# Mutating a nanobody against a Burkholderia PemK/MazF toxin

The target is a type II toxin-antitoxin system PemK/MazF family toxin from Burkholderia.

Target sequence: MTMINWWESVARGDIVWCWFPNVPSMDRPAKPRPAFVMKVYPPVNDYSGNRVMVAYGTSKTTMRYPWDVIISPYVWVDTGLATVTRFDFTQRVAMPFTDQWFAVPDWNSRATTPILGRAPIDDPAFAADLTRAIGAGSAKMKADDAAAAAKAASSGSS

Starting nanobody, numbered sequentially along the chain: QVQLQESGGGLVQPGGSLRLSCAASGSISDILGMGWYRQAPGKQREPVAISNLRGSTRYAEPVKGRFTISRDNAQNKVYLQMNSLKPEDTAVYYCWLAEAGSPEPSWGQGTQVTVSS

A model of the two together, with the target as the first chain:
């Protein structure tokens, strides 16, 4: 069943090369992008692999929200990022850690897994920023869900 | 638009010391960090010393214990004190500044450090 060993090595704080889908349609995008591994869900049986919760990464860094973490590969040299990247913790998706949704970076001939590198989650200042961003992201998502529910209720349907 | 001006490079004997300086000017958004890279002849540009916004420092293994990065936040300057210099430290040293509003860092033009036995 499992053909790929790289999904067995993934951990929280890894930065991965990801076909980050549009939610809820789950349409596969035209190109991969960096994503931040927030959580790893272990296999539920011998025939399945890890699932990962990942947050969206973008090189568009002029926007700065409380739910963002901005990482420079020049400040944090082990991340594998090519450029300053903004991770948006309001855009999260859980997916199997397989070649359906992840890619080995083709610009690195030595790469054998989708893992680009590792964020500095053990650094106290980074950990504080990450905690703020995840908390703010969760709050924003909850507020958006409440607003959507209120809008649906006001339409007179239920 | 950030401009970086390096100074302090030169020729020094093994065991000697140099202090590099870098001043940042222009329109600077939120600074994520400043630091130094170096490039020796025939080699890739490599990190040397990094100072992040919050003052944490990191050093490349070959320079740990010999080099010290420091900052003057009021003047947006970064310094590299280089002690116990070795011929292997010969390189062009580049100051850089990473800011949140730009996907790429700003780079200085570089300053030559030559350690000659």
């Amino acid at each position: 069943m499992t053909m790929i060993n790289w999904w067995e090595s993934v951990a929280r704080g890894d930065i991965v090369w990801c076909w980050f889908p549009n939610v809820p349609s789950m349409d596969r995008p035209a190109k991969p992008r960096p994503a931040f591994v927030m959580k790893v869900y272990p296999p539920v049986n011998d025939y399945s692999g890890n699932r990962v919760m990942v947050a969206y990464g973008t090189s568009k860094t002029t926007m700065r929200y409380p739910w963002d973490v901005i990482i420079s590969p020049y400040v944090w040299v082990d991340t594998g990022l090519a450029t300053v990247t903004r991770f948006d913790f309001t855009q999260r998706v859980a997916m199997p850690f397989t070649d359906q949704w992840f890619a080995v970076p083709d610009w690195n001939s030595r790469a054998t897994t989708p893992i680009l590198g590792r964020a500095p989650i053990d650094d106290p200042a980074f950990a504080a920023d990450l905690t703020r961003a995840i908390g703010a992201g969760s709050a924003k998502m909850k507020a958006d869900d409440a607003a959507a529910a209120a809008k649906a209720a006001s339409s007179g349907s239920s | 638009q950030v401009q970086l001006q390096e100074s302090g490079g030169g020729l020094v004997q093994p065991g000697g010391s140099l202090r590099l300086s870098c001043a940042a000017s222009g329109s600077i958004s939120d600074i994520l960090g400043m630091g130094w890279y170096r490039q020796a002849p025939g080699k890739q540009r490599e990190p040397v010393a990094i100072s992040n916004l919050r003052g944490s420092t990191r050093y490349a293994e070959p320079v740990k214990g010999r080099f010290t990065i420091s900052r003057d936040n009021a003047q947006n300057k970064v310094y590299l004190q280089m002690n116990s210099l070795k011929p292997e430290d010969t390189a062009v040293y580049y100051c850089w500044l990473a800011e949140a509003g730009s996907p790429e860092p700003s780079w200085g033009q570089g300053t030559q450090v030559t350690v000659s036995s």

All structures and binding effects here are computed, with outcomes judged by a model's score rather than by experiment.

## Design 1: Arg58→Tyr

The binder's Arg58, in CDR2, hydrogen-bonds to the backbone of target Val75 and rests against Trp76. With tyrosine there, the design is predicted to bind better and becomes the working design. Tyr58 lies against target Val77, and binder Ser56 gains a hydrogen bond to target Asp123. An uncharged residue may suit this hydrophobic stretch better.

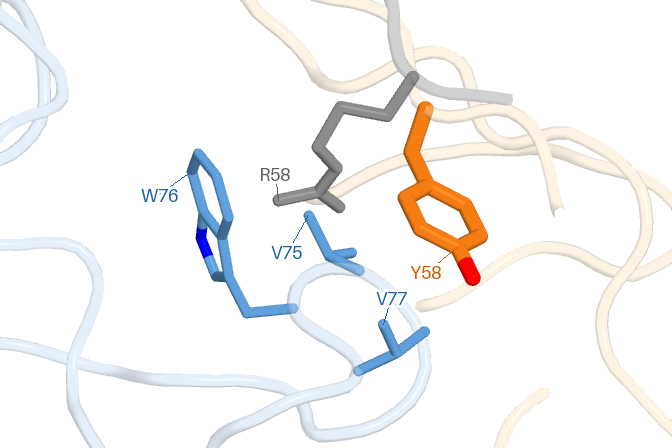
Arg58→Tyr beside target Val75, Trp76 and Val77, with the old side chain gray, the new one orange and target residues blue. Dashes in these pictures mark polar contacts in a single prediction; the text counts only contacts that most of the models share.

## Design 2: Arg54→Ile

Arg54, also in CDR2, contacts Ala125 and forms a salt bridge with Asp129, both in a target helix. The mutation ranks worse and is dropped. Isoleucine still touches Ala125 but offers the aspartate no polar partner, the likely cost.

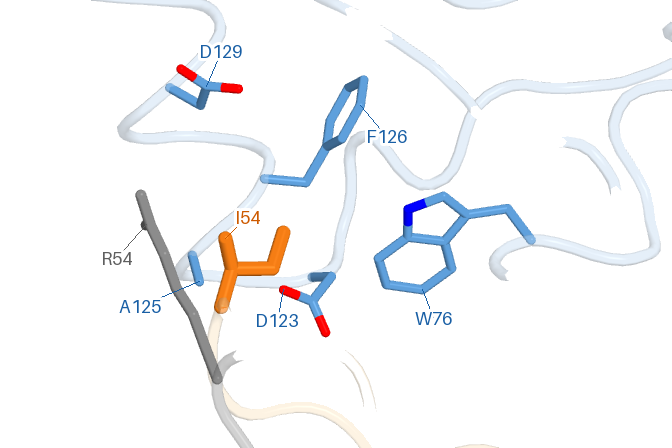
Arg54→Ile near target Ala125 and Asp129.

## Design 3: Ile50→Tyr

Ile50 of CDR2 sits against target Val75. Tyrosine is predicted to be very harmful, so isoleucine stays. The variant cannot be placed reliably on the target; perhaps the ring is too bulky for this spot.

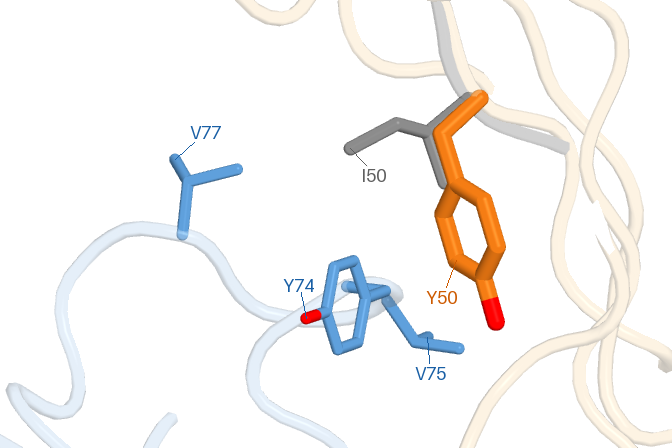
Ile50→Tyr laid onto the earlier pose, near target Tyr74, Val75 and Val77.

## Design 4: Ser56→Ala, Tyr58→Arg, Ser102→Arg and Pro105→Val

In CDR2, Ser56 hydrogen-bonds to target Asp123 and Tyr58 contacts Val77. In CDR3, Ser102 grazes target Thr61 and Val84, while Pro105 rests on Tyr74. The combination is inferior by the score and is discarded. Its pose is uncertain, and no single mutation can be blamed, although one undoes design 1.

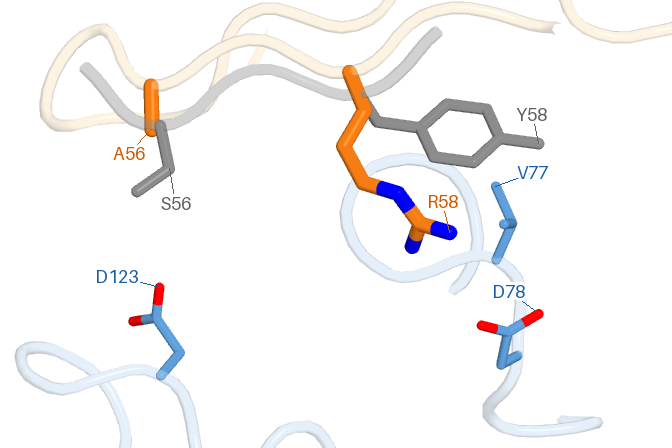
Tyr58→Arg and Ser56→Ala near target Val77, Asp78 and Asp123.

## Design 5: Ala98→Ser

Ala98 of CDR3 only brushes target Ser72 and Val75. Serine is predicted to improve binding and joins the working design. Its hydroxyl hydrogen-bonds to Ser72, which binder Leu32 now also touches. The benefit probably comes from adding a polar bond with very little bulk.

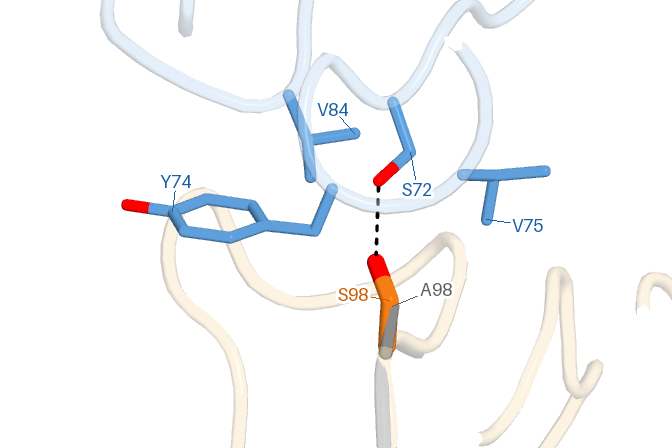
Ala98→Ser near target Ser72, Tyr74 and Val75.

## Design 6: Trp96→Met

Trp96, in CDR3, presses against target Tyr74 and Val75. The methionine variant ranks far better and becomes the working design. Met96 keeps only the Tyr74 contact, and binder Ala100 leaves target Arg64, but framework Tyr37 gains a hydrogen bond to the Tyr74 backbone. A slimmer, flexible side chain may let that target loop settle closer.

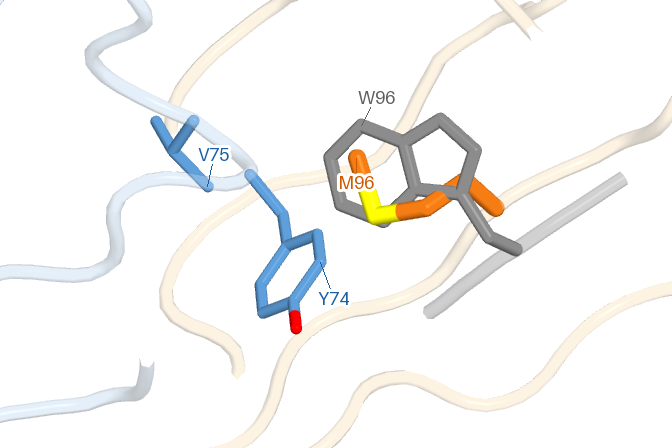
Trp96→Met beside target Tyr74 and Val75.

## Design 7: Pro105→Val

Pro105 lies against target Tyr74. Changing it alone to valine is predicted to impair binding, so proline remains. Val105 still touches Tyr74, and binder Tyr37 gains packing there, but binder Glu104 loses its hydrogen bond to that residue. Proline's rigid ring may help shape CDR3.

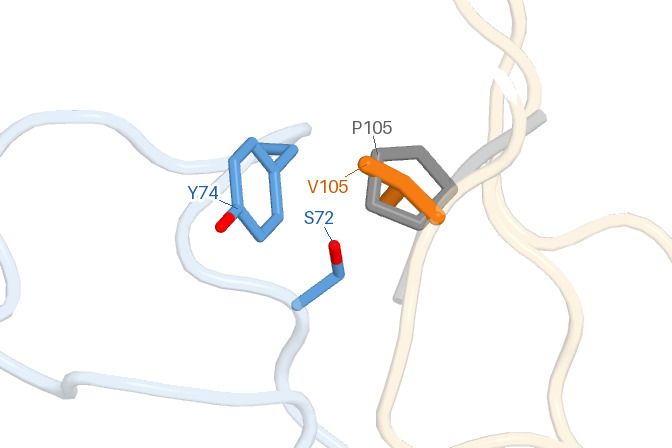
Pro105→Val near target Ser72 and Tyr74.

## Design 8: Gly33→Tyr

Gly33 in CDR1 makes only faint contact with target Val75. The mutant is predicted to bind much worse and is set aside. No dependable pose emerges, possibly because there is no room for a ring where glycine sits.

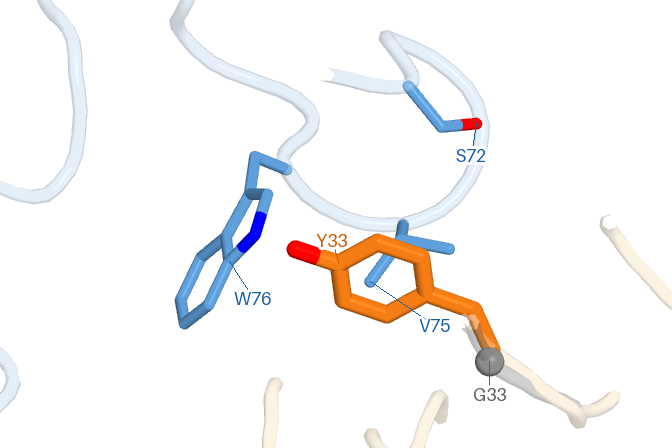
Gly33→Tyr laid onto the earlier pose, near target Ser72, Val75 and Trp76.

## Design 9: Arg54→Tyr

Besides its salt bridge with target Asp129, Arg54 now both touches Ala125 and hydrogen-bonds to its backbone. Tyrosine ranks about the same, and the working design keeps arginine. Tyr54 spreads across target Trp76, Ala125, Phe126 and Asp129, hydrogen-bonding to the last, while binder Ala100 regains target Arg64. Unlike isoleucine, tyrosine still partners the aspartate, which together with wider packing may offset the lost charge.

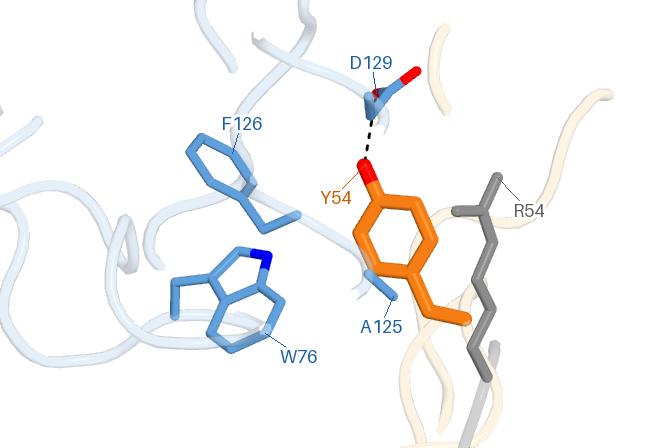
Arg54→Tyr among target Trp76, Ala125, Phe126 and Asp129.

## Design 10: Leu53→Glu, Arg54→Tyr, Gly101→Leu and Ser102→Arg

In CDR2, Leu53 has no stable target contact, and Arg54 holds target Ala125 and Asp129. In CDR3, Gly101 skims target Thr61 and Thr62, and Ser102 skims Thr61 and Val84. This set is superior by the score, and all four mutations enter the working design.

Glu53 forms a salt bridge with target Arg64, Tyr54 repeats its design 9 contacts, Leu101 covers target Thr61, Thr62 and Met63, and Arg102 hardly reaches Val84. Binder Asp30 gains packing on target Arg64, and Ala100 trades its backbone hydrogen bond to target Thr61 for contact with Ile70. The new charge pair and leucine packing are plausible contributors, but neither is tested alone.

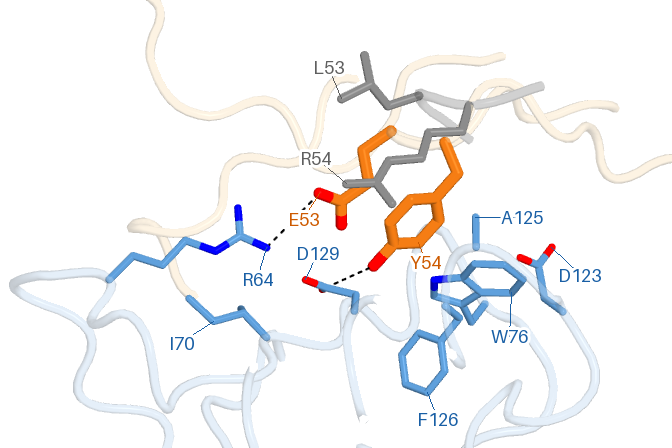
Arg54→Tyr and Leu53→Glu near target Arg64, Trp76 and Asp129.

## Design 11: Glu104→Val

Glu104 in CDR3 hydrogen-bonds to target Tyr74 and Thr83. Valine is predicted to be harmless, though no gain, and is not kept. It scarcely touches Tyr74, and binder Pro103 loses its backbone bond to target Thr83. These bonds apparently add little, perhaps because water can replace them.

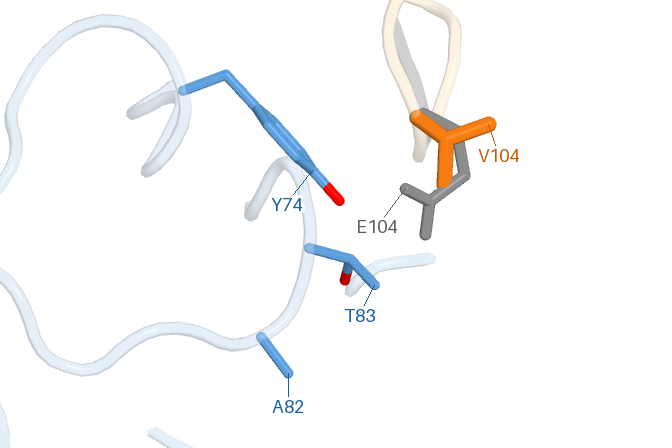
Glu104→Val near target Tyr74, Ala82 and Thr83.

## Design 12: Pro105→Trp

Pro105 still rests on target Tyr74. With tryptophan in its place, the design ranks far worse and is abandoned. The binding pose becomes uncertain. As with valine, proline's backbone constraint is gone, and the added bulk may also crowd Tyr74.

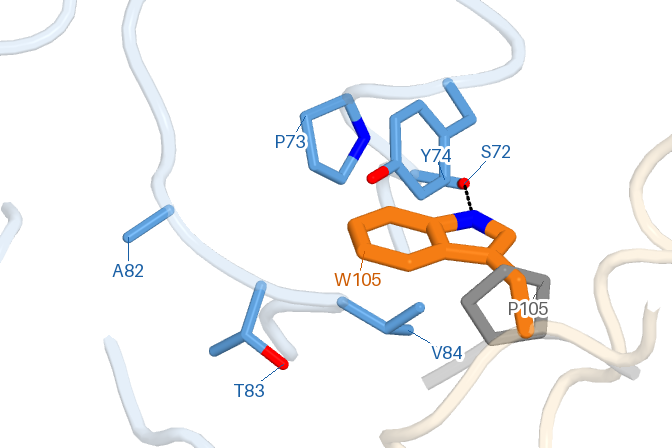
Pro105→Trp near target Pro73, Tyr74 and Thr83.

## Design 13: Ser98→Thr, Ala100→Gly, Pro103→Arg and Pro105→Ala

All four sit in CDR3. Ser98 hydrogen-bonds to target Ser72, Ala100 touches Ile70, the Pro103 backbone bonds to Thr83 and Val84, and Pro105 contacts Tyr74. Together the mutations are predicted to impair binding severely, and none is kept.

Thr98 now meets target Ala82, Arg103 meets target Ala82 and Trp107, and Gly100 and Ala105 have no lasting contacts. Binder Asp30 and Leu32 lose their packing on target Arg64 and Ser72. Removing two prolines and adding a glycine may loosen the loop, though individual effects cannot be separated.

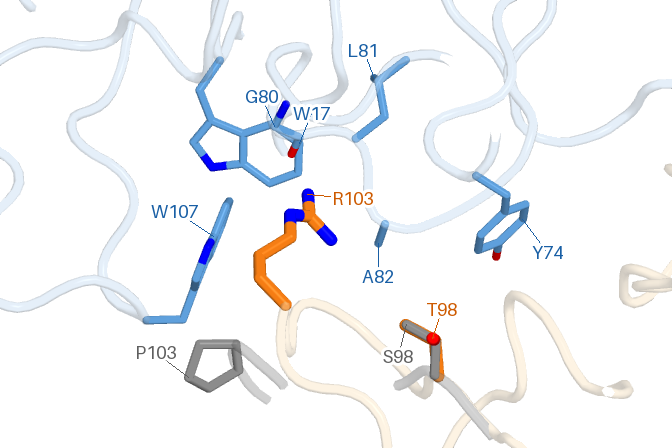
Pro103→Arg and Ser98→Thr near target Tyr74, Ala82 and Trp107, with the old binder laid onto the new pose.

## Design 14: Asn52→Tyr, Tyr54→Phe, Tyr58→Val and Ala100→Val

Asn52 of CDR2 touches target Trp76, and Tyr54 spans Trp76 and the helix, bonding to Asp129. Tyr58 contacts target Val77, and Ala100 contacts Ile70. The variant is predicted to bind worse, so the working design stands.

Tyr52 covers target Val75, Trp76, Ala125 and Phe126, leaving Phe54 against Asp129 without a hydrogen bond. Val58 meets target Trp76, and Val100 keeps Ile70 while adding a backbone bond to Thr61. Binder Leu32 gains target Val84, but Asp30 and Leu101 lose packing on target Arg64 and Met63. An unpartnered Asp129 would echo design 2, but any of the four mutations could contribute.

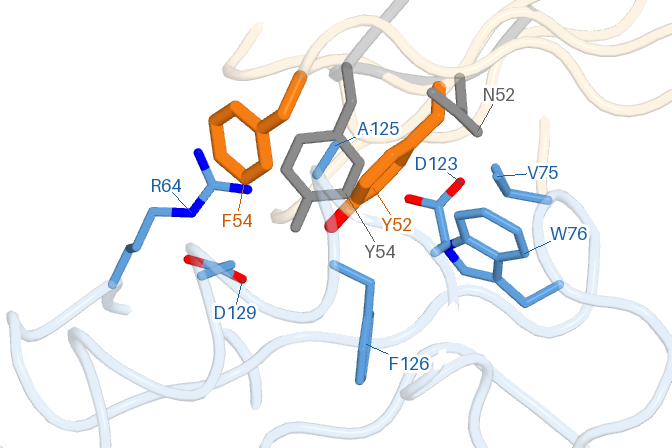
Tyr54→Phe and Asn52→Tyr near target Trp76, Phe126 and Asp129.

## Design 15: Leu32→Lys

Leu32 in CDR1 leans on target Ser72. Lysine leaves predicted binding essentially unchanged and is not adopted. It touches Ser72 and Ile70 and bonds to the Ile70 backbone, while binder Leu101 gains a backbone bond to target Thr61. However, Lys32 sits near the like-charged target Arg64, which loses its Glu53 salt bridge and Asp30 packing, and binder Glu53 approaches target Asp129. Gains and losses seem to cancel.

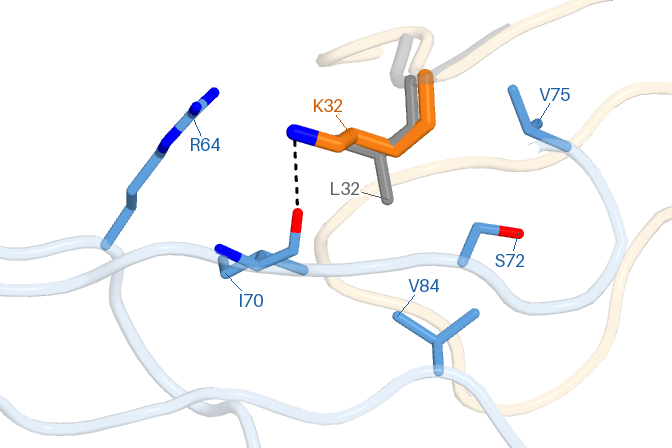
Leu32→Lys near target Arg64, Ile70 and Ser72.

## Design 16: Leu101→Met

Leu101 lies across target Thr61, Thr62 and Met63. The score rates methionine about equal, so leucine stays. Met101 shifts onto Thr62, Met63 and Arg64; binder Ala100 regains its backbone bond to target Thr61, while Asp30 loses packing on Arg64. Either hydrophobic side chain appears able to cover this loop.

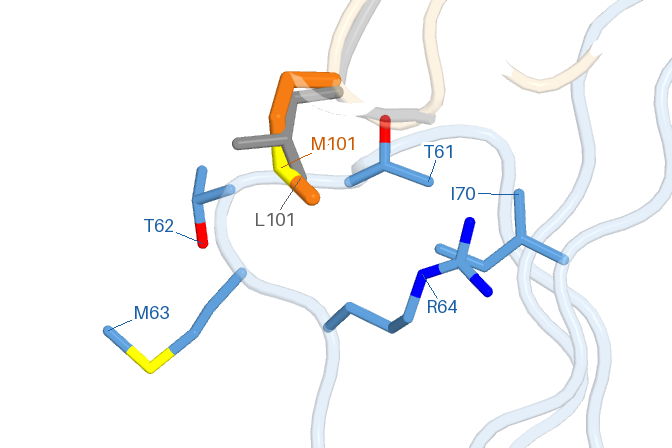
Leu101→Met along target Thr61, Thr62, Met63 and Arg64.

## Design 17: Tyr58→Gln

Tyr58 rests on target Val77. Glutamine is predicted to be neither helpful nor harmful and is not carried forward. It bonds to the target's Val75 backbone and touches Trp76, just as the original arginine did. Contacts alone therefore do not explain tyrosine's advantage in design 1; losing the positive charge may have mattered.

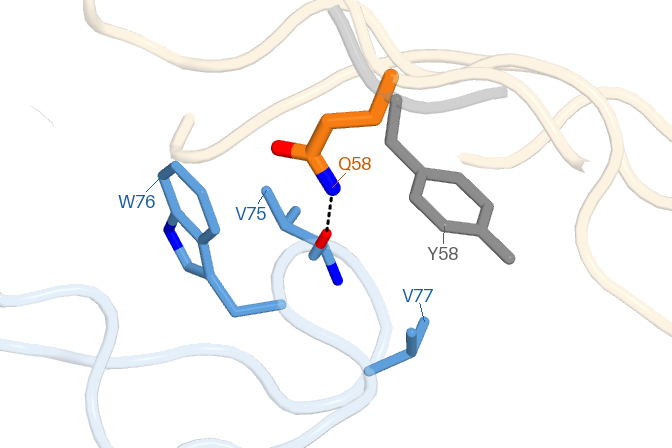
Tyr58→Gln beside target Val75, Trp76 and Val77.

## Design 18: Tyr58→Phe

This mutation removes the hydroxyl from the ring that contacts target Val77. The design ranks level with the working design, which retains tyrosine. Phe58 makes the same contact, suggesting the hydroxyl is dispensable.

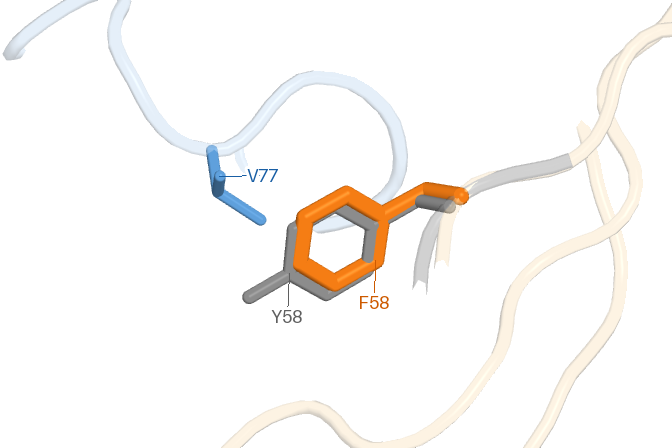
Tyr58→Phe beside target Val77.

## The best design and what the target favors

Design 10 is the best overall, ranking far better than the start, with a confidently predicted interface. It carries Leu53→Glu, Arg54→Tyr, Tyr58 in place of arginine, Trp96→Met, Ala98→Ser, Gly101→Leu and Ser102→Arg.

Final sequence: QVQLQESGGGLVQPGGSLRLSCAASGSISDILGMGWYRQAPGKQREPVAISNEYGSTYYAEPVKGRFTISRDNAQNKVYLQMNSLKPEDTAVYYCMLSEALRPEPSWGQGTQVTVSS

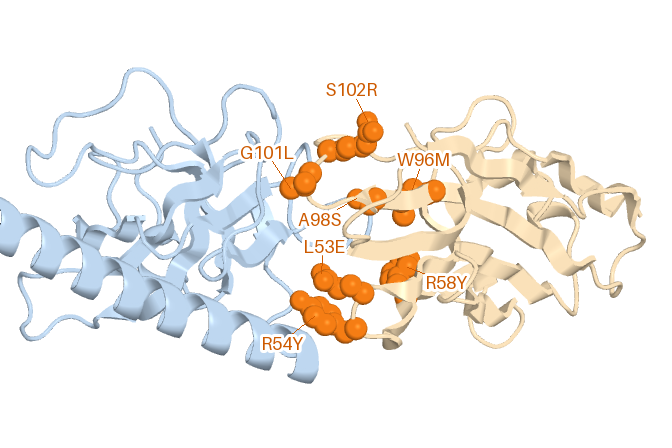
The final complex, with the target pale blue, the binder pale orange and side chains that differ from the start as orange spheres.

The interface centers on the target loop from Ser72 to Val77. Binder Tyr37, Met96, Pro105 and Trp107 surround its Tyr74, while Ile50 meets Val75. Here the predictions favor methionine over tryptophan at binder position 96, serine at 98 to bond with target Ser72, and proline at 105. Position 58 accepts the uncharged tyrosine, phenylalanine or glutamine.

On the flanks, the predictions favor arginine or tyrosine at binder position 54, either of which can bond to target Asp129. With less certainty, they support acidic residues at 30 and 53 facing target Arg64, and leucine or methionine at 101 over target Thr62 and Met63. The side-chain hydrogen bonds of binder Glu104 appear optional.

The predictions argue against bulky rings at binder positions 33, 50 and 105, a purely hydrophobic residue at 54, and changes likely to loosen CDR3.